Client: The target is Speedy protein B-like, from Eutheria: MHEKRQRESTVEPEHHEVFNRLLEDPVIQRFLAWDKKLRVSDKYLLSMVIAYFSRAGLFSWQYQRIHFFLALYLASDMEEDNQAPKQAIFFFLYGKSHFHRPMFHKLRFQFIRSMYWNIRVSREECEEIQAYDPEHWVWGRDRALIA

The starting antibody Fv, numbered sequentially along each chain, is: VH: EVQLVESGGGLIQPGGSLRLSCAASGLSLSNNAMSWVRQAPGKGLEWVSVILEKGSTYYADSVKGRFTISRDNSKNTLYLQMNSLRAEDTAVYYCARDDYAFDSWGQGTLVTVSS VL: DIQMTQSPSSLSASVGDRVTITCQASQDKISFFNWYQQKPGKAPKLLIYDTSFLETGVPSRFSGSGSGTDFTFTISSLQPEDIATYYCQQIRDNRSTFGQGTRLEIK

The two are predicted to dock like this:
């Protein structure tokens, strides 16, 4: 099997630091506030973003706003069968513009390849990521707490 | 404009070898993954092989061990070396840009494997 | 490996009809799913990428939808120039798989 391999990656403090830096981005802050029902940015999807940062192989300063949204789009696609949640991420970034769609998907394809298609993240891995800083405000983004 | 032109098809006996070429313009093979796709007469499309931007290669089970995809970036040309050909390899062979979708295709070159 | 089951294998319809073609993947979590049109003697042409988005220059009567393992391609009002064979495609793990095709004819 030439093929697909599960990459052994470990989330390190630097990946949490990248995530925390990106949380200070004004566009990302507006996105998180906009997603009031936590359909595309609950604590598990955000944990998956950190896991993907540990696999994509960029230096910490190379992670930009677009990588946050690519990772989140991928997490939503992996966890959700219907298209609406992940398309809401694209809509937030670009509205109804079809002009940006090909480039976004090219970047998404490259991002998936940079992780060698190792795109599944277990619940256990998400819980380990959350345990790094259990008091972080993002872990309060829990769908079970919303009626 | 992207243009892909296949060549090297022809008639060959079973067990023979043939090398297909795909000359590319309007894109760089060093920056784009490329695939071969074949279509037997009257049949559907069958993906054959890909070479990635960084040089890694993948093959369909039906051709593994017999076909080798390669490229020459200085000539911007993709190749498919086909060995141990069988009658079921008879098809039109297309090269295509392999991305989130195959958005650019060549015209195809016919390979006929017959005694 | 992922298998793509495309239905129907052939279809005959009248000009103006709504035409629907489906594909079912043997596994879910398809990363990219696309639709192609192929006319006799020509290379395939990309119509729809990533499930539902039209390639540049493709008429709006073509559409796609789907999720999970089930994907649908629709021509809202069949035109004579739409006579062709249609293929679905999935891309995953640096590999690709096409459906077996649907041959569309005018009654």
């Amino acid at each position: 099997m030439h093929e697909k391999r599960q990459r052994e990656s470990t989330v390190e403090p630097e990946h949490h630091e990248v995530f925390n830096r990106l949380l200070e981005d004004p566009v990302i802050q507006r996105f998180l506030a906009w997603d009031k029902k936590l359909r595309v940015s609950d604590k598990y999807l955000l944990s998956m973003v950190i896991a993907y940062f540990s696999r994509a192989g960029l230096f910490s300063w190379q992670y930009q706003r677009i990588h946050f949204f690519l990772a989140l789009y991928l997490a939503s696609d992996m966890e959700e069968d219907n298209q609406a949640p992940k398309q809401a991420i694209f809509f937030f970034l670009y509205g109804k513009s079809h002009f940006h769609r090909p480039m976004f998907h090219k970047l998404r394809f490259q991002f998936i390849r940079s992780m060698y298609w190792n795109i599944r993240v277990s619940r256990e891995e998400c819980e380990e990521i959350q345990a790094y800083d259990p008091e972080h405000w993002v872990w309060g983004r829990d769908r079970a707490l919303i009626a | 404009e992207v243009q892909l032109v296949e060549s090297g098809g022809g008639l060959i006996q079973p067990g023979g070898s043939l090398r297909l070429s795909c000359a590319a313009s309007g894109l760089s093979l060093s920056n784009n993954a490329m695939s071969w796709v074949r279509q037997a007469p009257g049949k559907g499309l069958e993906w054959v092989s890909v070479i990635l931007e960084k040089g890694s290669t993948y093959y369909a089970d039906s051709v593994k061990g017999r076909f080798t995809i390669s490229r020459d970036n200085s000539k911007n040309t993709l190749y498919l070396q086909m060995n141990s050909l069988r009658a079921e390899d008879t098809a039109v062979y297309y090269c295509a840009r392999d991305d989130y979708a195959f958005d650019s295709w060549g015209q195809g070159t016919l390979v006929t494997v017959s005694s | 490996d992922i298998q793509m089951t495309q239905s129907p294998s052939s279809l005959s319809a009248s000009v103006g009809d709504r035409v629907t073609i489906t594909c079912q993947a043997s596994q879910d979590k398809i990363s990219f799913f696309n639709w192609y049109q192929q006319k006799p003697g020509k290379a395939p042409k990309l119509l729809i990428y990533d499930t539902s988005f039209l390639e540049t220059g493709v008429p709006s009567r073509f559409s796609g939808s789907g999720s999970g393992t089930d994907f649908t391609f629709t021509i809202s009002s069949l035109q004579p120039e739409d006579i062709a064979t249609y293929y679905c495609q999935q891309i995953r793990d640096n590999r690709s798989t096409f459906g077996q095709g649907t041959r569309l004819e005018i009654k």

Consultant: Every structure and every change in binding here comes from computation, with nothing measured.

Client: What happens with glutamine in place of heavy Leu52 and valine in place of light Phe32?

Consultant: The pair is predicted to be severely damaging. Leu52 rests against target Arg113, and Phe32 against target Arg108, Phe109 and Ile112. The variant has no reliable pose. Both edits reduce nonpolar surface, so either could be responsible.

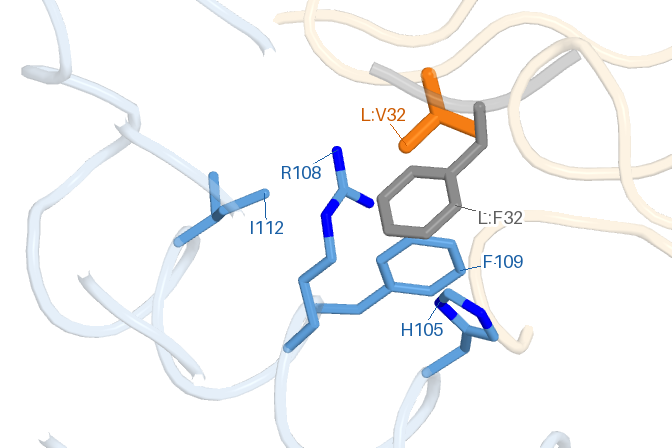
Valine in place of light Phe32 near target Arg108, Phe109 and Ile112, with the old side chain gray, the new one orange and the target blue. The close-ups each come from a single predicted structure, whose polar contacts are dashed; the discussion ignores those that don't recur across predictions.

Client: And valine in place of light Ile91?

Consultant: That is predicted to be very damaging. Ile91 only grazes target Phe109 and Trp117, yet removing one carbon leaves no dependable binding mode. Such faint contacts do not explain the size of the effect.

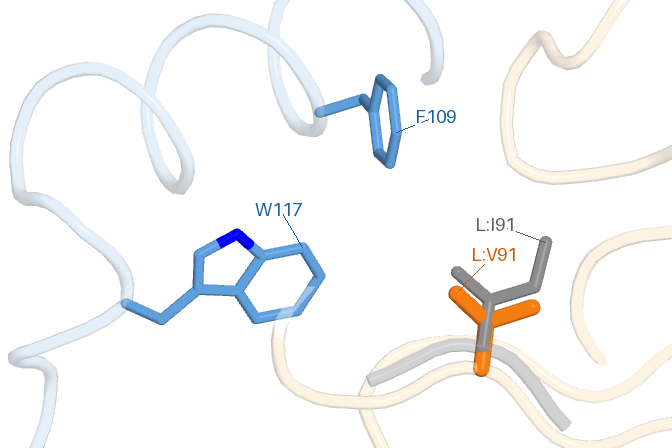
Valine in place of light Ile91, overlaid on the earlier pose near target Phe109 and Trp117.

Client: What about histidine in place of light Asp50, with isoleucine in place of light Phe53?

Consultant: Together they are predicted to be highly damaging. Asp50 hydrogen-bonds to target His105 and forms a salt bridge with target Arg108, while Phe53 lies against target Gln87 and Arg101. The variant cannot be placed with confidence. Losing the charge, the ring or both may be why.

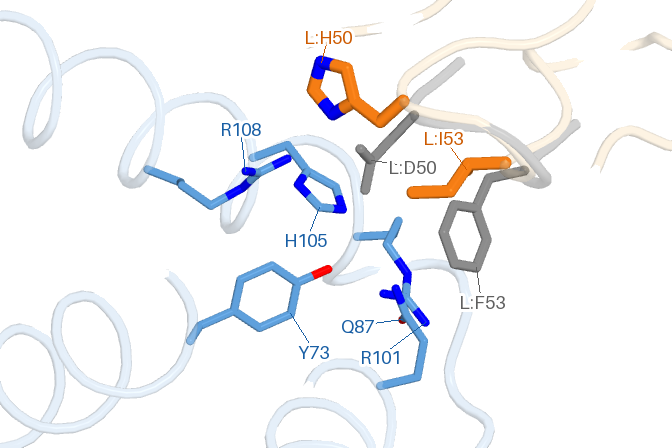
Histidine in place of light Asp50 and isoleucine in place of light Phe53, near target Gln87, Arg101, His105 and Arg108.

Client: How about threonine in place of heavy Ser28 and arginine in place of heavy Lys54?

Consultant: This variant is predicted to be strongly advantageous, and it becomes the working design. Position 28 makes no lasting target contact before or after. Lys54 makes none either, but Arg54 hydrogen-bonds to the backbone of target Gly57, plausibly helped by arginine's reach and broad donor group.

The pose also moves. Heavy Leu52 meets target Tyr116, and heavy Asp98 gains a salt bridge and a backbone hydrogen bond with target Arg113. Some contacts go, including the salt bridge from heavy Asp99 to target Lys106. Because the edits arrive together, neither can take sole credit.

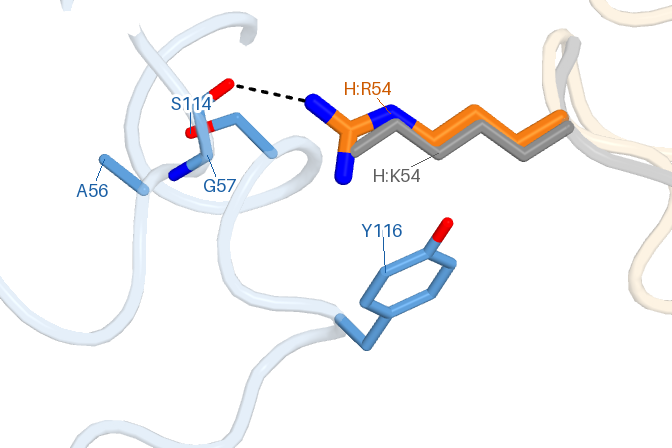
Arginine in place of heavy Lys54 near target Ala56, Gly57, Ser114 and Tyr116.

Client: What does glutamate in place of light Phe53 do?

Consultant: It is predicted to be damaging. In the working design, the ring lies against target Arg101, Pro102 and His105. Glutamate forms a salt bridge with Arg101 but lets go of the other two. The pose shifts, and heavy Leu52 loses target Arg113 and Tyr116. Broad contact from a ring seems to be worth more here than a charge pair.

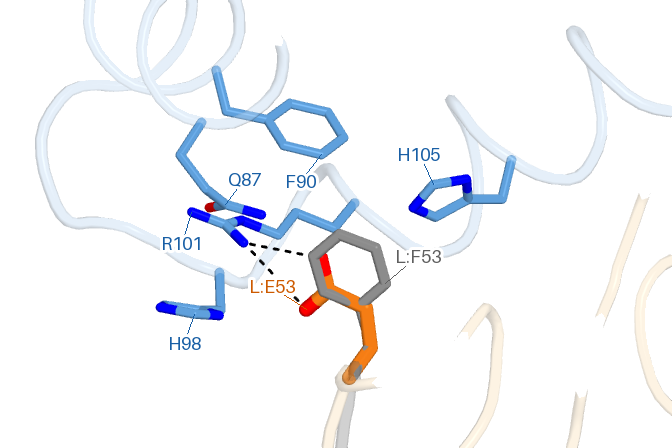
Glutamate in place of light Phe53 near target Arg101 and His105.

Client: And glutamate in place of heavy Tyr100?

Consultant: The edit is predicted to be severely damaging. Tyr100 sits against target Lys106 and Phe109, and with glutamate no credible pose emerges. An acid could in principle pair with the lysine, but it probably cannot replace a ring covering both the lysine's carbon chain and the phenylalanine.

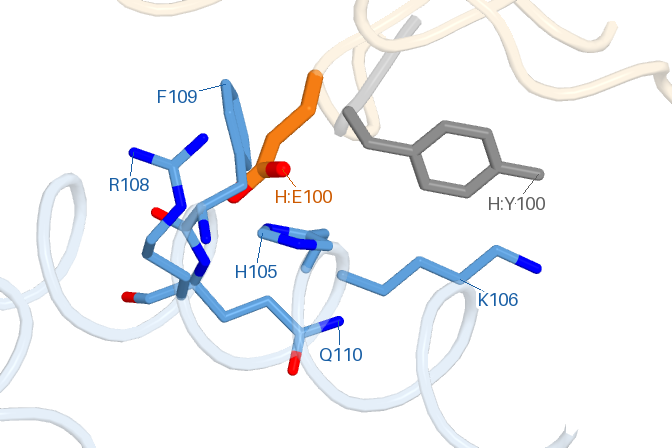
Glutamate in place of heavy Tyr100, overlaid on the earlier pose near target Lys106 and Phe109.

Client: What about tyrosine in place of light Phe32?

Consultant: That is predicted to be highly damaging. Phe32 nestles among target Arg108, Phe109, Ile112 and Trp117, and the variant's placement is uncertain. Tyrosine adds only a hydroxyl, which suggests that this largely nonpolar site lacks room or a partner for one.

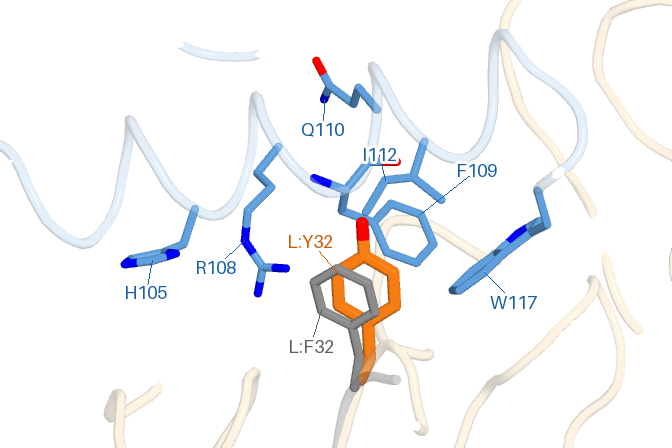
Tyrosine in place of light Phe32 near target Arg108, Phe109, Ile112 and Trp117.

Client: How do aspartate in place of light Ser31 and leucine in place of light Arg92 fare?

Consultant: They are predicted to be very damaging as a pair. Both original residues merely brush target Trp117, and the variant yields no trustworthy complex. Both edits make the light chain more negative, but the contacts offer no clear explanation.

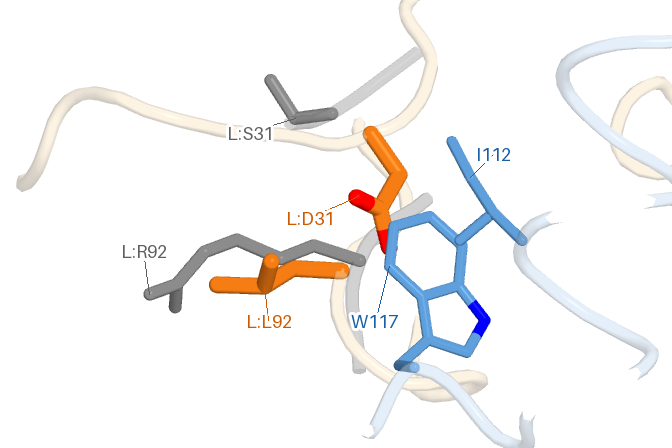
Aspartate in place of light Ser31 and leucine in place of light Arg92, near target Ile112 and Trp117.

Client: And arginine in place of heavy Ser56?

Consultant: This is predicted to be strongly advantageous, so it joins Thr28 and Arg54 in the working design. Serine hardly reaches target Tyr116, whereas arginine lies against it. A long side chain with a flat, charged tip suits an aromatic ring, which may account for the gain. Elsewhere, light Lys29 regains contact with target Met78 and gives up hydrogen bonds to the backbone of target Asp77 and Glu80.

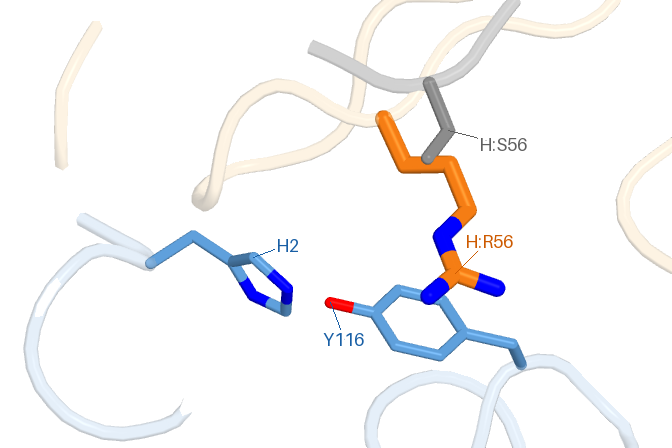
Arginine in place of heavy Ser56 near target His2 and Tyr116.

Client: What happens with glycine in place of heavy Asp98?

Consultant: It is predicted to be severely damaging. Asp98 forms a salt bridge with target Arg113, and the glycine variant has no convincing pose. Losing that charge pair is a likely cause, though glycine may also loosen the CDR-H3 loop.

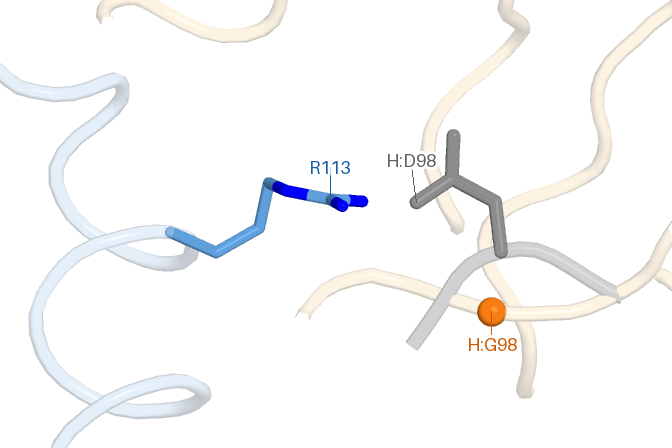
Glycine in place of heavy Asp98, overlaid on the earlier pose near target Arg113.

Client: And tyrosine in place of heavy Arg54?

Consultant: That edit is predicted to be highly damaging. By now Arg54 hydrogen-bonds to target Tyr116 and to the backbone of target Ala56, Gly57 and Ser114. Tyrosine keeps none of this and touches target His2 instead. Heavy Leu52 and Arg56 lose Tyr116, and the salt bridge from heavy Asp98 to target Arg113 breaks. New salt bridges from heavy Glu53 and Asp99 do not compensate. Arginine's multiple hydrogen-bond donors appear to anchor this loop.

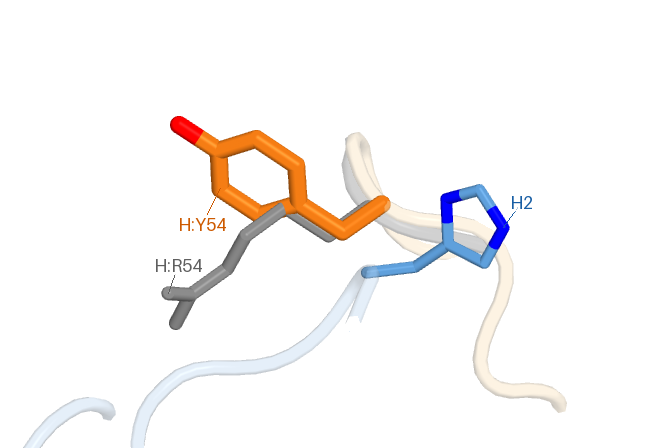
Tyrosine in place of heavy Arg54 near target His2.

Client: What about isoleucine in place of heavy Leu52?

Consultant: The swap is predicted to be very damaging. Leucine contacts target Arg113 and Tyr116, while isoleucine keeps only Arg113. The pose changes, with heavy Tyr100 losing target Phe109 and light Ile30 losing target Leu74 and Asp77. The two side chains are the same size, so shape probably matters: isoleucine branches closer to the backbone.

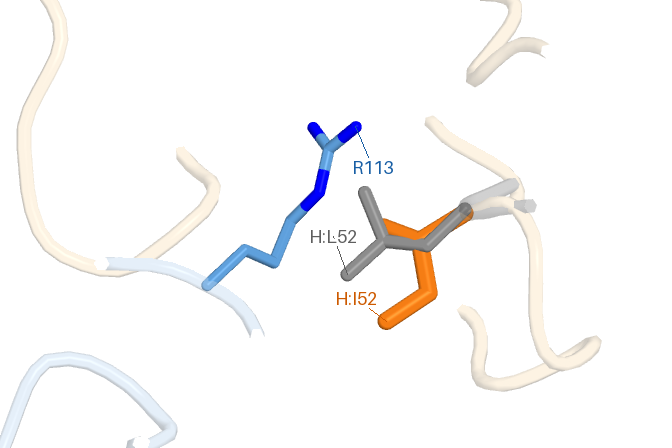
Isoleucine in place of heavy Leu52 near target Arg113.

Client: How about glycine in place of both heavy Arg56 and light Asp93?

Consultant: The combination is predicted to be severely damaging. Arg56 lies against target Tyr116, Asp93 just skims target Trp117, and the variant cannot be reliably positioned. The harm fits arginine's earlier benefit, but either glycine could also unsettle its loop.

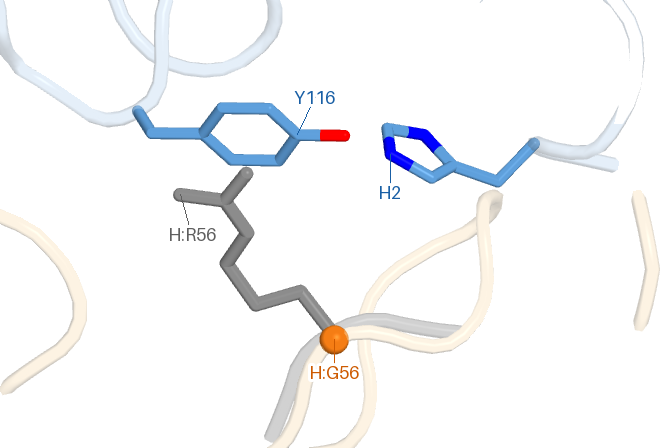
Glycine in place of heavy Arg56, overlaid on the earlier pose near target His2 and Tyr116.

Client: And isoleucine in place of heavy Leu52, with phenylalanine in place of heavy Asp98?

Consultant: These are predicted to be highly damaging together. Both original residues engage target Arg113, Leu52 also meets target Tyr116, and no dependable pose remains. Isoleucine is already harmful alone, and phenylalanine cannot form the salt bridge, though its share of the loss is unknown.

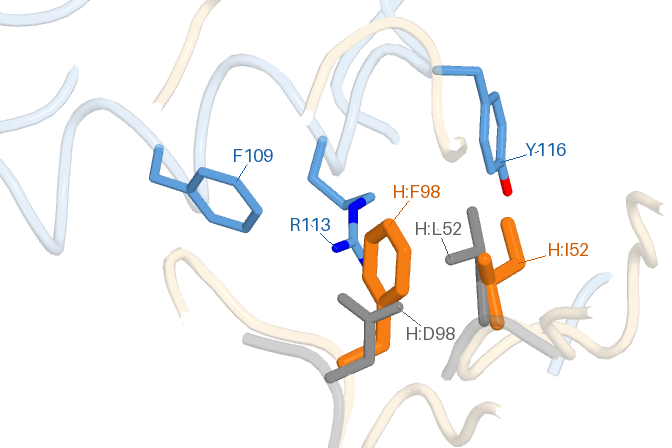
Isoleucine in place of heavy Leu52 and phenylalanine in place of heavy Asp98, near target Phe109, Arg113 and Tyr116.

Client: Which design is best overall?

Consultant: The one carrying heavy Thr28, Arg54 and Arg56, with the light chain unchanged. It is predicted to bind far better than the start, and its interface is modelled with confidence: VH: EVQLVESGGGLIQPGGSLRLSCAASGLTLSNNAMSWVRQAPGKGLEWVSVILERGRTYYADSVKGRFTISRDNSKNTLYLQMNSLRAEDTAVYYCARDDYAFDSWGQGTLVTVSS VL: DIQMTQSPSSLSASVGDRVTITCQASQDKISFFNWYQQKPGKAPKLLIYDTSFLETGVPSRFSGSGSGTDFTFTISSLQPEDIATYYCQQIRDNRSTFGQGTRLEIK

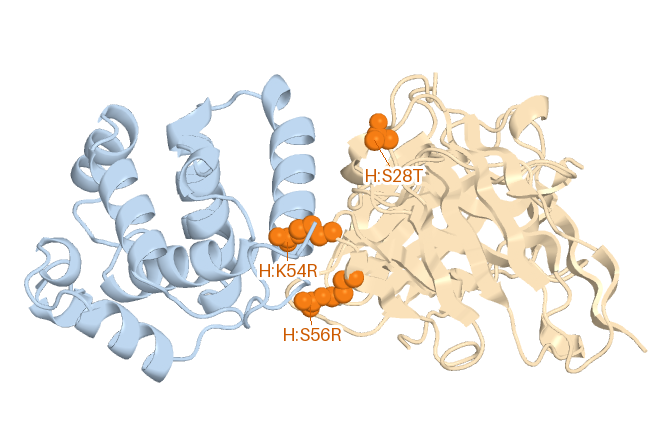
The final complex, with the target pale blue, the binder pale orange and the side chains that differ from the start as orange spheres.

Client: So what does this target want from a binder?

Consultant: The predictions favor a grip on the target's helical stretch from Arg101 to Ser114 and the loop holding Tyr116 and Trp117. On the heavy chain, that means arginine at 54 to hydrogen-bond with the target backbone, arginine at 56 against Tyr116, and leucine at 52 against Arg113 and Tyr116. Aspartate at 98 pairs with Arg113, and tyrosine at 100 covers Lys106 and Phe109.

On the light chain, they favor phenylalanine at 32 and 53 and isoleucine at 91, beside target Phe109. Light Asp50 pairs with target Arg108, though it is never edited alone. Light Lys29, Ile30, Tyr49 and Asn94 add contacts that remain untested.

The predictions argue against trading rings for acids just because a positive target residue is near, and against removing the anchoring charges. They also discourage assuming that a similar side chain will do, since tyrosine at light 32, valine at light 91 and isoleucine at heavy 52 each carry a large predicted cost.